Fitting a nanobody to a charged strand surface

How can a binder grip a surface where lysines and glutamates, well suited to water, lie among oily methionine, isoleucine and leucine side chains? That is the problem posed by this patch of strands and loops on the HotDog ACOT-type domain of human acetyl-coenzyme A thioesterase.

Target sequence: APGEVVMSQAIQPAHATARGELSAGQLLKWIDTTACLAAEKHAGVSCVTASVDDIQFEETARVGQVITIKAKVTRAFSTSMEISIKVMVQDMLTGIEKLVSVAFSTFVAKPVG

Starting nanobody: AVQLQASGGGFVQPGGSLRLSCAASGFSISDYGVGWFRQAPGKEREFVSSITVFTGTANYADSVKGRFTISRDNSKNTVYLQMNSLRAEDTATYYCAKDENSGSPGLELYWGQGTQVTVSS

Predicted starting complex, target first:
Amino acid sequence: APGEVVMSQAIQPAHATARGELSAGQLLKWIDTTACLAAEKHAGVSCVTASVDDIQFEETARVGQVITIKAKVTRAFSTSMEISIKVMVQDMLTGIEKLVSVAFSTFVAKPVG
Amino acid sequence: AVQLQASGGGFVQPGGSLRLSCAASGFSISDYGVGWFRQAPGKEREFVSSITVFTGTANYADSVKGRFTISRDNSKNTVYLQMNSLRAEDTATYYCAKDENSGSPGLELYWGQGTQVTVSS
């Protein structure tokens, strides 16, 4: 769909804390990357993060799991866009997905010089 | 309120087919993981199939792979299970279940009402 990007990531030890849990910093990096791609897909030009507005952590993901991140442009203005992001993790036995995180972010299109 | 209503069960001869429906209300299937489970009398509830939220990727228990197909229609907020080449061992009560986002470790599920499937000659 226009203004929508889905990205999957396998969680490896380098992405996790000593307890084997996906670190918040790594998750934020992947959220921002996915959101930026959605903004750039919509705008057709490079975009920069203006803010990460609200982020909720519902569940922990662990090494060996795969997460899937969906970013969607929910509102667009002249040079800015509001992006919603949802992150899911699959249960290893059933594949039923659980919600990991919901986030909202604002991106601004860079001037084409 | 969250509700999951499974329907479409019945009596069928071996080799036959049935299509189960799971109509959801109180939440969107485009936002929560949903799957099918079954329980035969005297046995533990077992996983049958699930479908991922964003990509629509299907997962199946080995015992049903190739015979059952999960699908969904987001506009009708309904998940389906097409069951072909049915066998006596498929006899069970079939339940659909939704991810219950409780913040607890592991998978917690909200269970809908079941529908009986009986495969017998």

All structures and binding effects here are computed, not measured, and may be mistaken. Numbering runs sequentially along each chain, not by an antibody scheme. The binder's recognition loops are CDR1, CDR2 and CDR3. Each mutant is made from, and compared with, the best design so far, and swaps carry forward only where stated.

1. Is a mutant with isoleucine in place of Gly33, phenylalanine in place of Asp99, tyrosine in place of Pro105 and glutamate in place of Leu107 an upgrade or a downgrade? Result: A large predicted downgrade. Originally, CDR3's Asp99 and Leu107 both rest against target Lys98. The mutant has no dependable placement, and no single swap can be blamed.

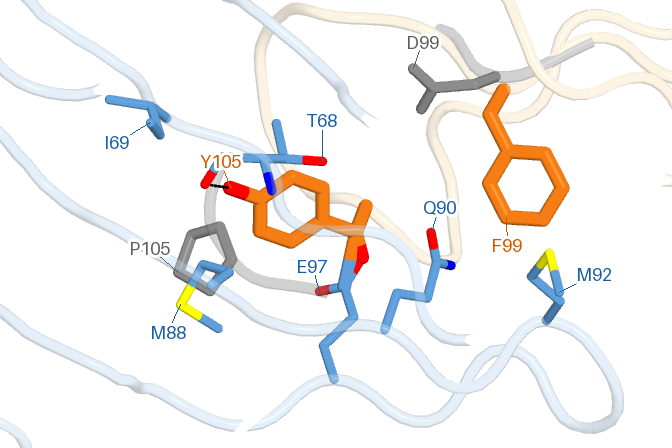
Tyr105 and Phe99 near target Met88 and Glu97, earlier binder superposed, with old side chains gray, new ones orange and target residues blue. Here and below, any dashes link polar atoms that lie close in one sampled model; only those that persist from model to model count as bonds in the text.

2. Leucine in place of Phe54: gain, loss or wash? Result: A predicted wash. The smaller CDR2 side chain still meets target Thr68, Lys70 and Met88, trading contact with Lys86 for a backbone hydrogen bond to Glu97.

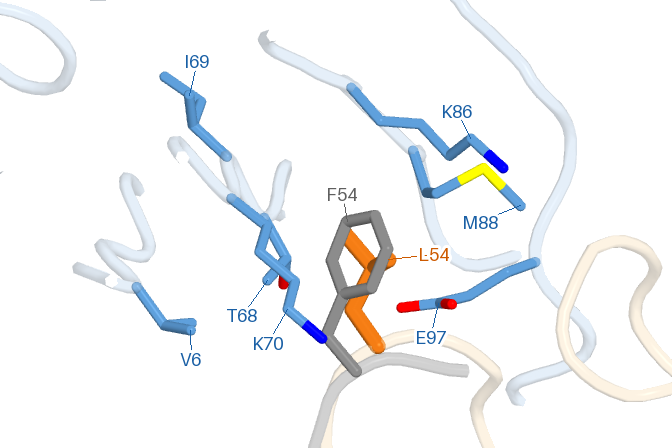
Leucine in place of Phe54, near target Thr68, Lys70 and Met88.

3. Is serine in place of Asn101 better, worse or the same for binding? Result: The same, as modelled. This CDR3 position loses its hydrogen bond to target Glu58, perhaps offset by a new backbone bond from binder Ser104 to target Lys98.

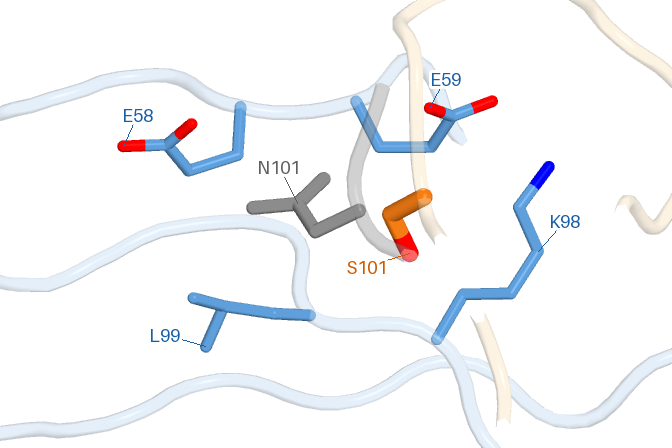
Serine in place of Asn101, near target Glu58, Glu59 and Lys98.

4. Would aspartate in place of Ser30 strengthen the grip? Result: No, predicted binding stays roughly where it was. Neither residue makes lasting contact with the target from this CDR1 position.

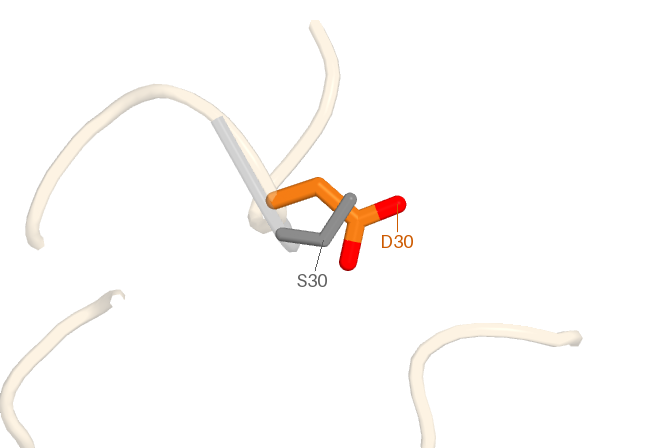
Aspartate in place of Ser30, with no target residue near enough to draw.

5. Does binding get better or worse with phenylalanine in place of Asp31, aspartate in place of Thr52, lysine in place of Val53 and leucine in place of Glu108? Result: Far worse, by prediction. The swaps remove an acid paired with target Lys86 and put charges where the binder met target Glu97 and Met88. Any of these could hurt, and no reliable arrangement emerges.

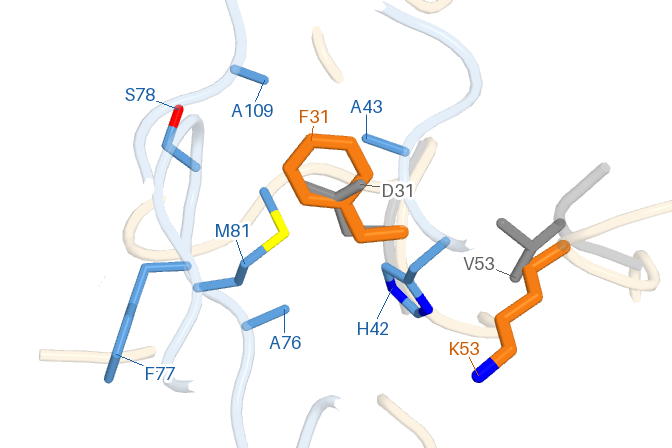
Phe31 and Lys53 near target His42 and Phe77, earlier binder superposed.

6. How does arginine in place of Glu100 look? Result: Very poor; modelled binding deteriorates sharply. Glu100, in CDR3, has no stable target partner, so contacts do not explain why the mutant's docking becomes uncertain.

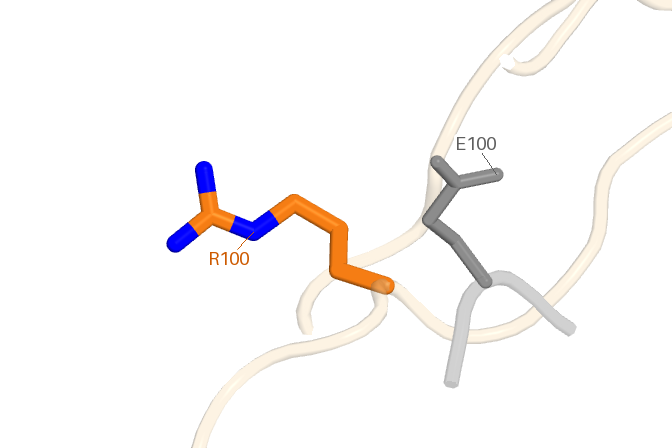
Arginine in place of Glu100, with no target residue near enough to draw.

7. Is combining aspartate in place of Ser30, leucine in place of Phe54, serine in place of Asn101 and phenylalanine in place of Leu107 an upgrade or a downgrade? Result: A predicted upgrade, and all four carry forward. Asp30 gains a backbone hydrogen bond to target Lys86, Ser101 bonds to target Lys98, and Phe107 newly reaches target Val89 and Gln90. Binder Asp31 also pairs backbones with target Leu99. Three of these swaps are neutral alone, and none can be given sole credit.

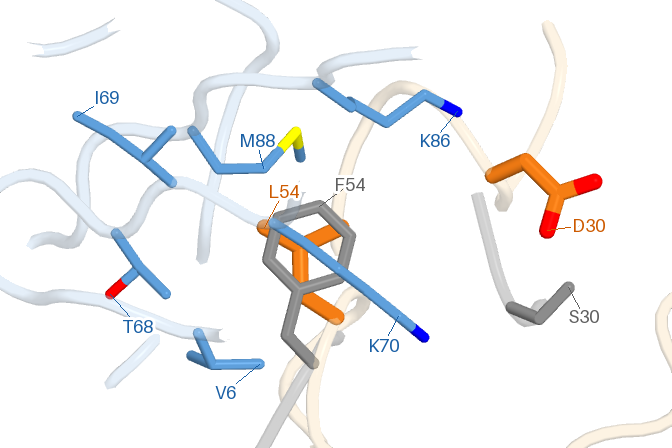
Leu54 and Asp30 near target Lys70, Lys86 and Met88.

8. Methionine in place of Asp31: gain, loss or wash? Result: A predicted loss. Methionine still touches target Leu99 but gives up the backbone bond to it and the salt bridge to target Lys86. Oily contact seems a poor substitute for these polar links.

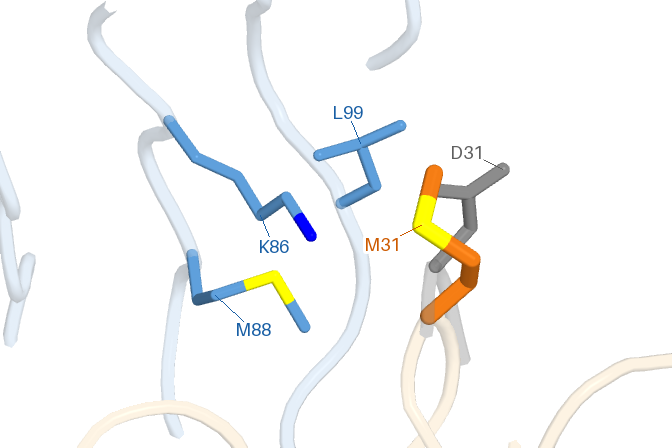
Methionine in place of Asp31, near target Lys86 and Leu99.

9. Is aspartate in place of Gly106 better, worse or the same? Result: Better, as computed, and the swap is kept. This CDR3 position retains its backbone hydrogen bond to target Lys98 and adds a salt bridge to target Arg62. That pairing of opposite charges probably explains the gain.

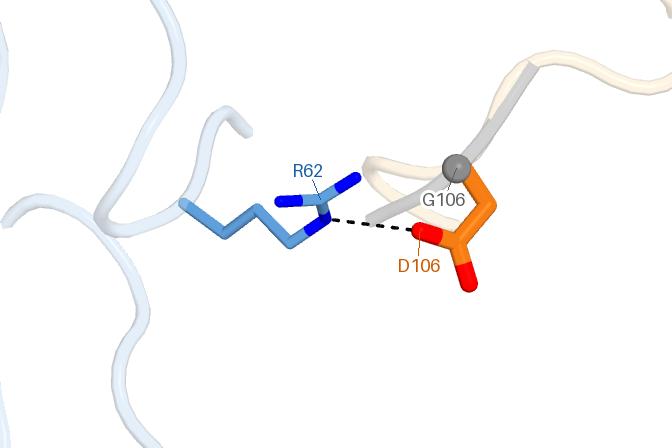
Aspartate in place of Gly106, beside target Arg62.

10. Would leucine in place of Gly33 strengthen the grip? Result: No, it greatly weakens the modelled grip. Gly33, in CDR1, pairs backbones with target Glu97. Leucine rests against target Ile96 and Glu97 but loses that bond, and the backbone bond from binder Asp31 to target Leu99 goes too. A side chain here may hold the backbones apart.

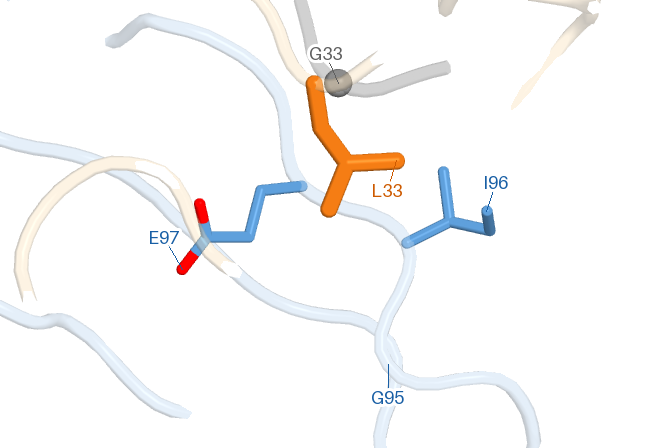
Leucine in place of Gly33, near target Ile96 and Glu97.

11. Does binding get better or worse with lysine in place of Thr52? Result: Better, by prediction, so lysine stays. The longer CDR2 side chain keeps contact with target Glu97 and extends to Gln90 and Gly95. Reach probably helps, and the charge may suit the nearby glutamate, though no salt bridge appears.

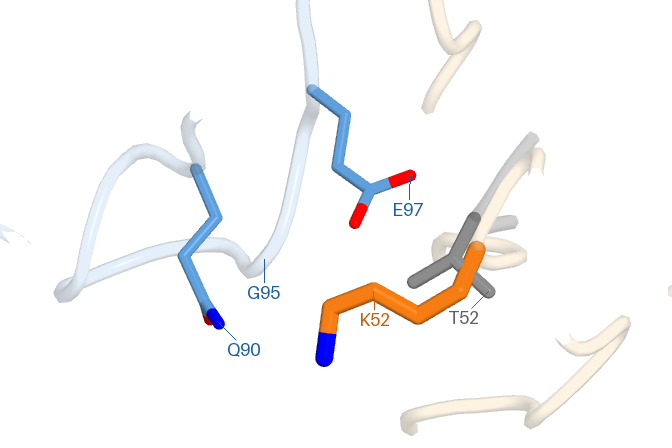
Lysine in place of Thr52, near target Gln90, Gly95 and Glu97.

12. How does phenylalanine in place of Leu54 look? Result: Poor; predicted binding deteriorates. The ring adds contact with target Ile69, but the backbone bond to target Lys70 disappears, and binder Lys52 leaves target Gly95. These two residues are about equal in mutant 2, so the preference appears to depend on the surrounding swaps.

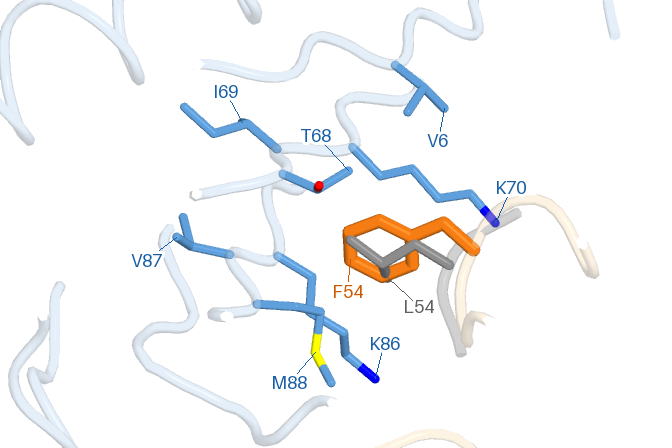
Phenylalanine in place of Leu54, near target Ile69, Lys70 and Met88.

13. Is aspartate in place of Ser104 an upgrade or a downgrade? Result: A steep predicted downgrade. Ser104, in CDR3, makes backbone hydrogen bonds to target Glu59 and Lys98. An acid might be repelled by that glutamate, but the mutant's placement is too uncertain to tell.

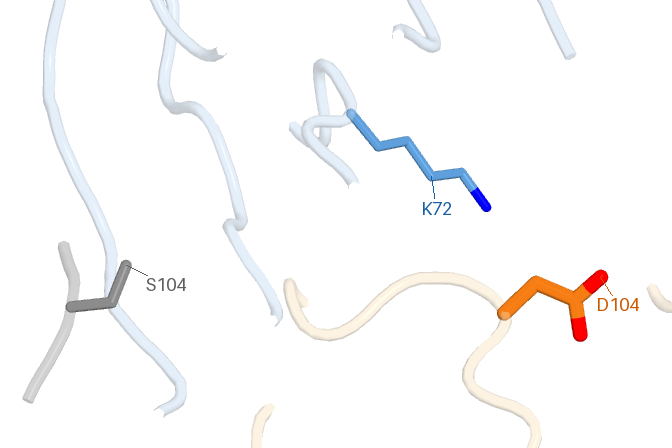
Aspartate in place of Ser104, near target Lys72, earlier binder superposed.

14. Asparagine in place of Gly33: gain, loss or wash? Result: A heavy predicted loss. The arrangement with glycine bonded to target Glu97 gives way to no convincing alternative. Polar and oily replacements both fare badly, suggesting a need for glycine's small size or flexibility.

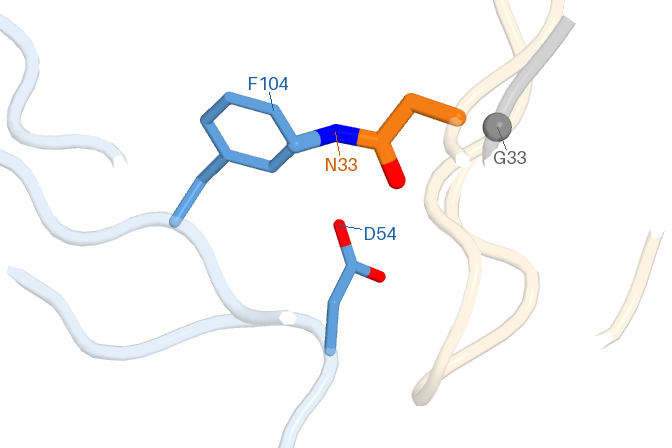
Asparagine in place of Gly33, near target Asp54 and Phe104, earlier binder superposed.

15. Is a mutant with threonine in place of Lys52, arginine in place of Glu100, serine in place of Pro105 and glycine in place of Asp106 better, worse or the same? Result: Worse, as modelled. Ser105 hydrogen-bonds to target Arg62, but the salt bridge to that arginine is gone, as is position 52's reach to target Gln90 and Gly95. Undoing two helpful swaps plausibly contributes, though no swap is isolated.

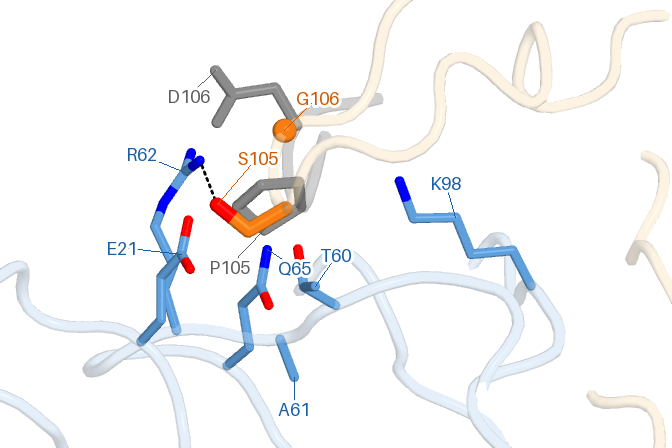
Ser105 and Gly106 near target Thr60, Arg62 and Lys98.

16. Would glutamine in place of Pro105 strengthen the grip? Result: No, the predicted grip weakens. Proline lies against target Ala61 and Arg62, with a backbone bond to Gln65. Glutamine bonds to target Glu21 and Arg62 instead, while binder Asp106 loses its backbone bond to target Lys98. Proline's rigidity may help shape CDR3.

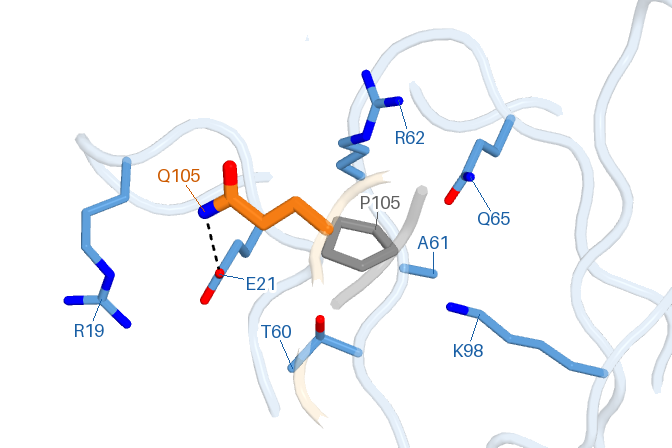
Glutamine in place of Pro105, near target Glu21, Arg62 and Gln65.

17. Does binding get better or worse with valine in place of Asp31, lysine in place of Leu54, aspartate in place of Ser101 and asparagine in place of Pro105? Result: Much worse, by prediction. Target Lys86 loses its acidic partner, and a positive charge replaces the leucine beside target Lys70 and Lys86. Either could hurt, but without a trustworthy complex the cause stays open.

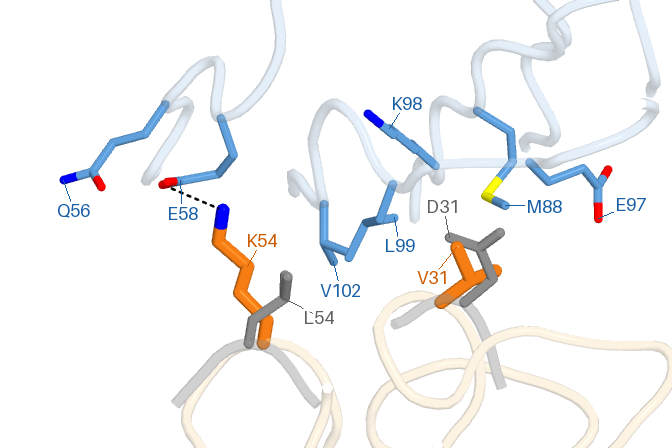
Lys54 and Val31 near target Met88, Glu97 and Leu99, earlier binder superposed.

18. How does leucine in place of Phe107 look? Result: Unremarkable, with predicted binding about unchanged. Phenylalanine spans target Val89, Gln90, Asp91, Glu97 and Lys98, whereas leucine keeps only Asp91. The ring stays, although its broader contact apparently adds little.

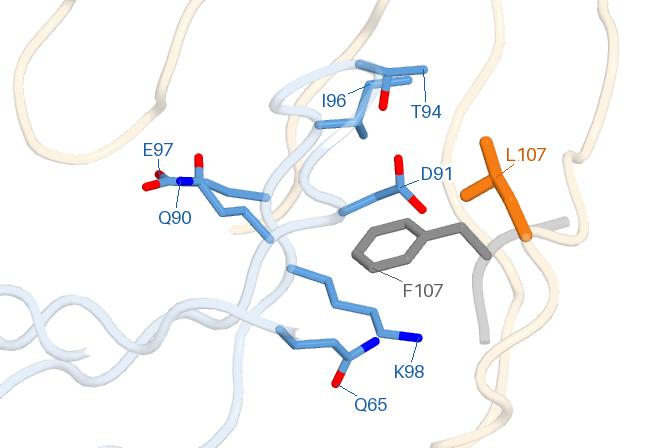
Leucine in place of Phe107, near target Gln90, Asp91 and Lys98.

19. Is combining methionine in place of Lys52, tyrosine in place of Leu54, alanine in place of Asp99 and asparagine in place of Ser101 an upgrade or a downgrade? Result: A predicted downgrade. Target Lys98 loses its salt bridge from binder Asp99 and its hydrogen bond from Ser101. Met52 falls short of target Gln90 and Gly95, and Tyr54 lacks the backbone bond to target Lys70. The cost may be shared.

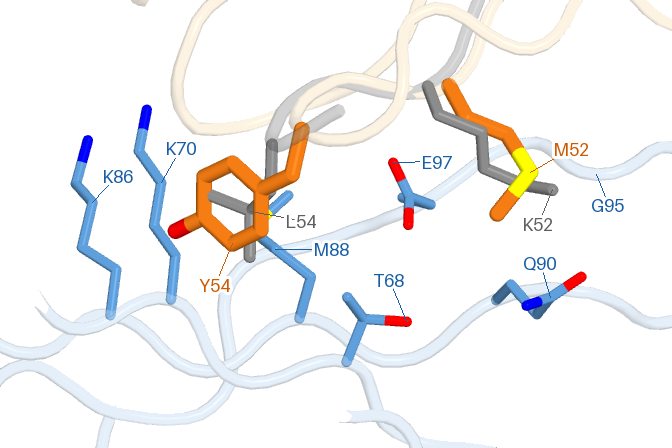
Tyr54 and Met52 near target Lys70, Met88 and Glu97.

The best design overall is mutant 11, carrying Asp30, Lys52, Leu54, Ser101, Asp106 and Phe107. It is predicted to bind far better than the start, with moderate confidence in the modelled interface.

Final sequence: AVQLQASGGGFVQPGGSLRLSCAASGFSIDDYGVGWFRQAPGKEREFVSSIKVLTGTANYADSVKGRFTISRDNSKNTVYLQMNSLRAEDTATYYCAKDESSGSPDFELYWGQGTQVTVSS

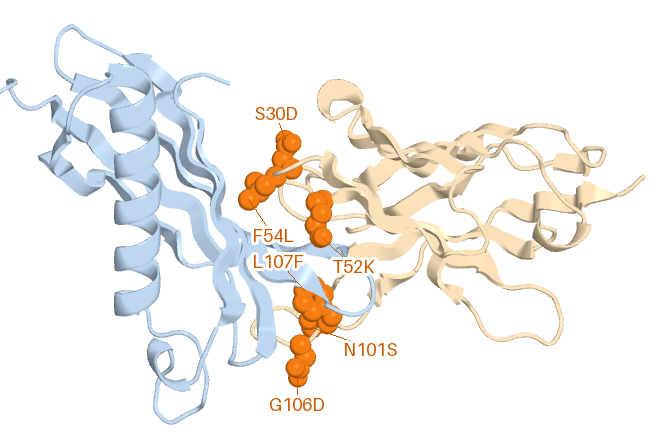
The final complex, target pale blue and binder pale orange, with side chains changed from the start as orange spheres.

What does this target want? The predictions favor close backbone pairing with target Glu97 and Leu99, supported by binder Gly33 and Asp31. They also favor acids facing the target's positive charges: binder Asp31 opposite Lys86 and binder Asp106 opposite Arg62. Binder Asp99 likewise pairs with target Lys98, though it is never changed alone.

Elsewhere on the binder, they favor a long lysine at 52, a compact oily leucine at 54 once the other swaps are present, and proline at 105. Leucine or phenylalanine serves at 107. Framework Phe37 and Phe47 cover target Thr94 but go untested.

The predictions argue against a side chain at binder position 33, an oily residue at 31, aspartate at 104 and, for unclear reasons, arginine at 100. Extra contact tends not to pay when it costs a backbone bond or a salt bridge.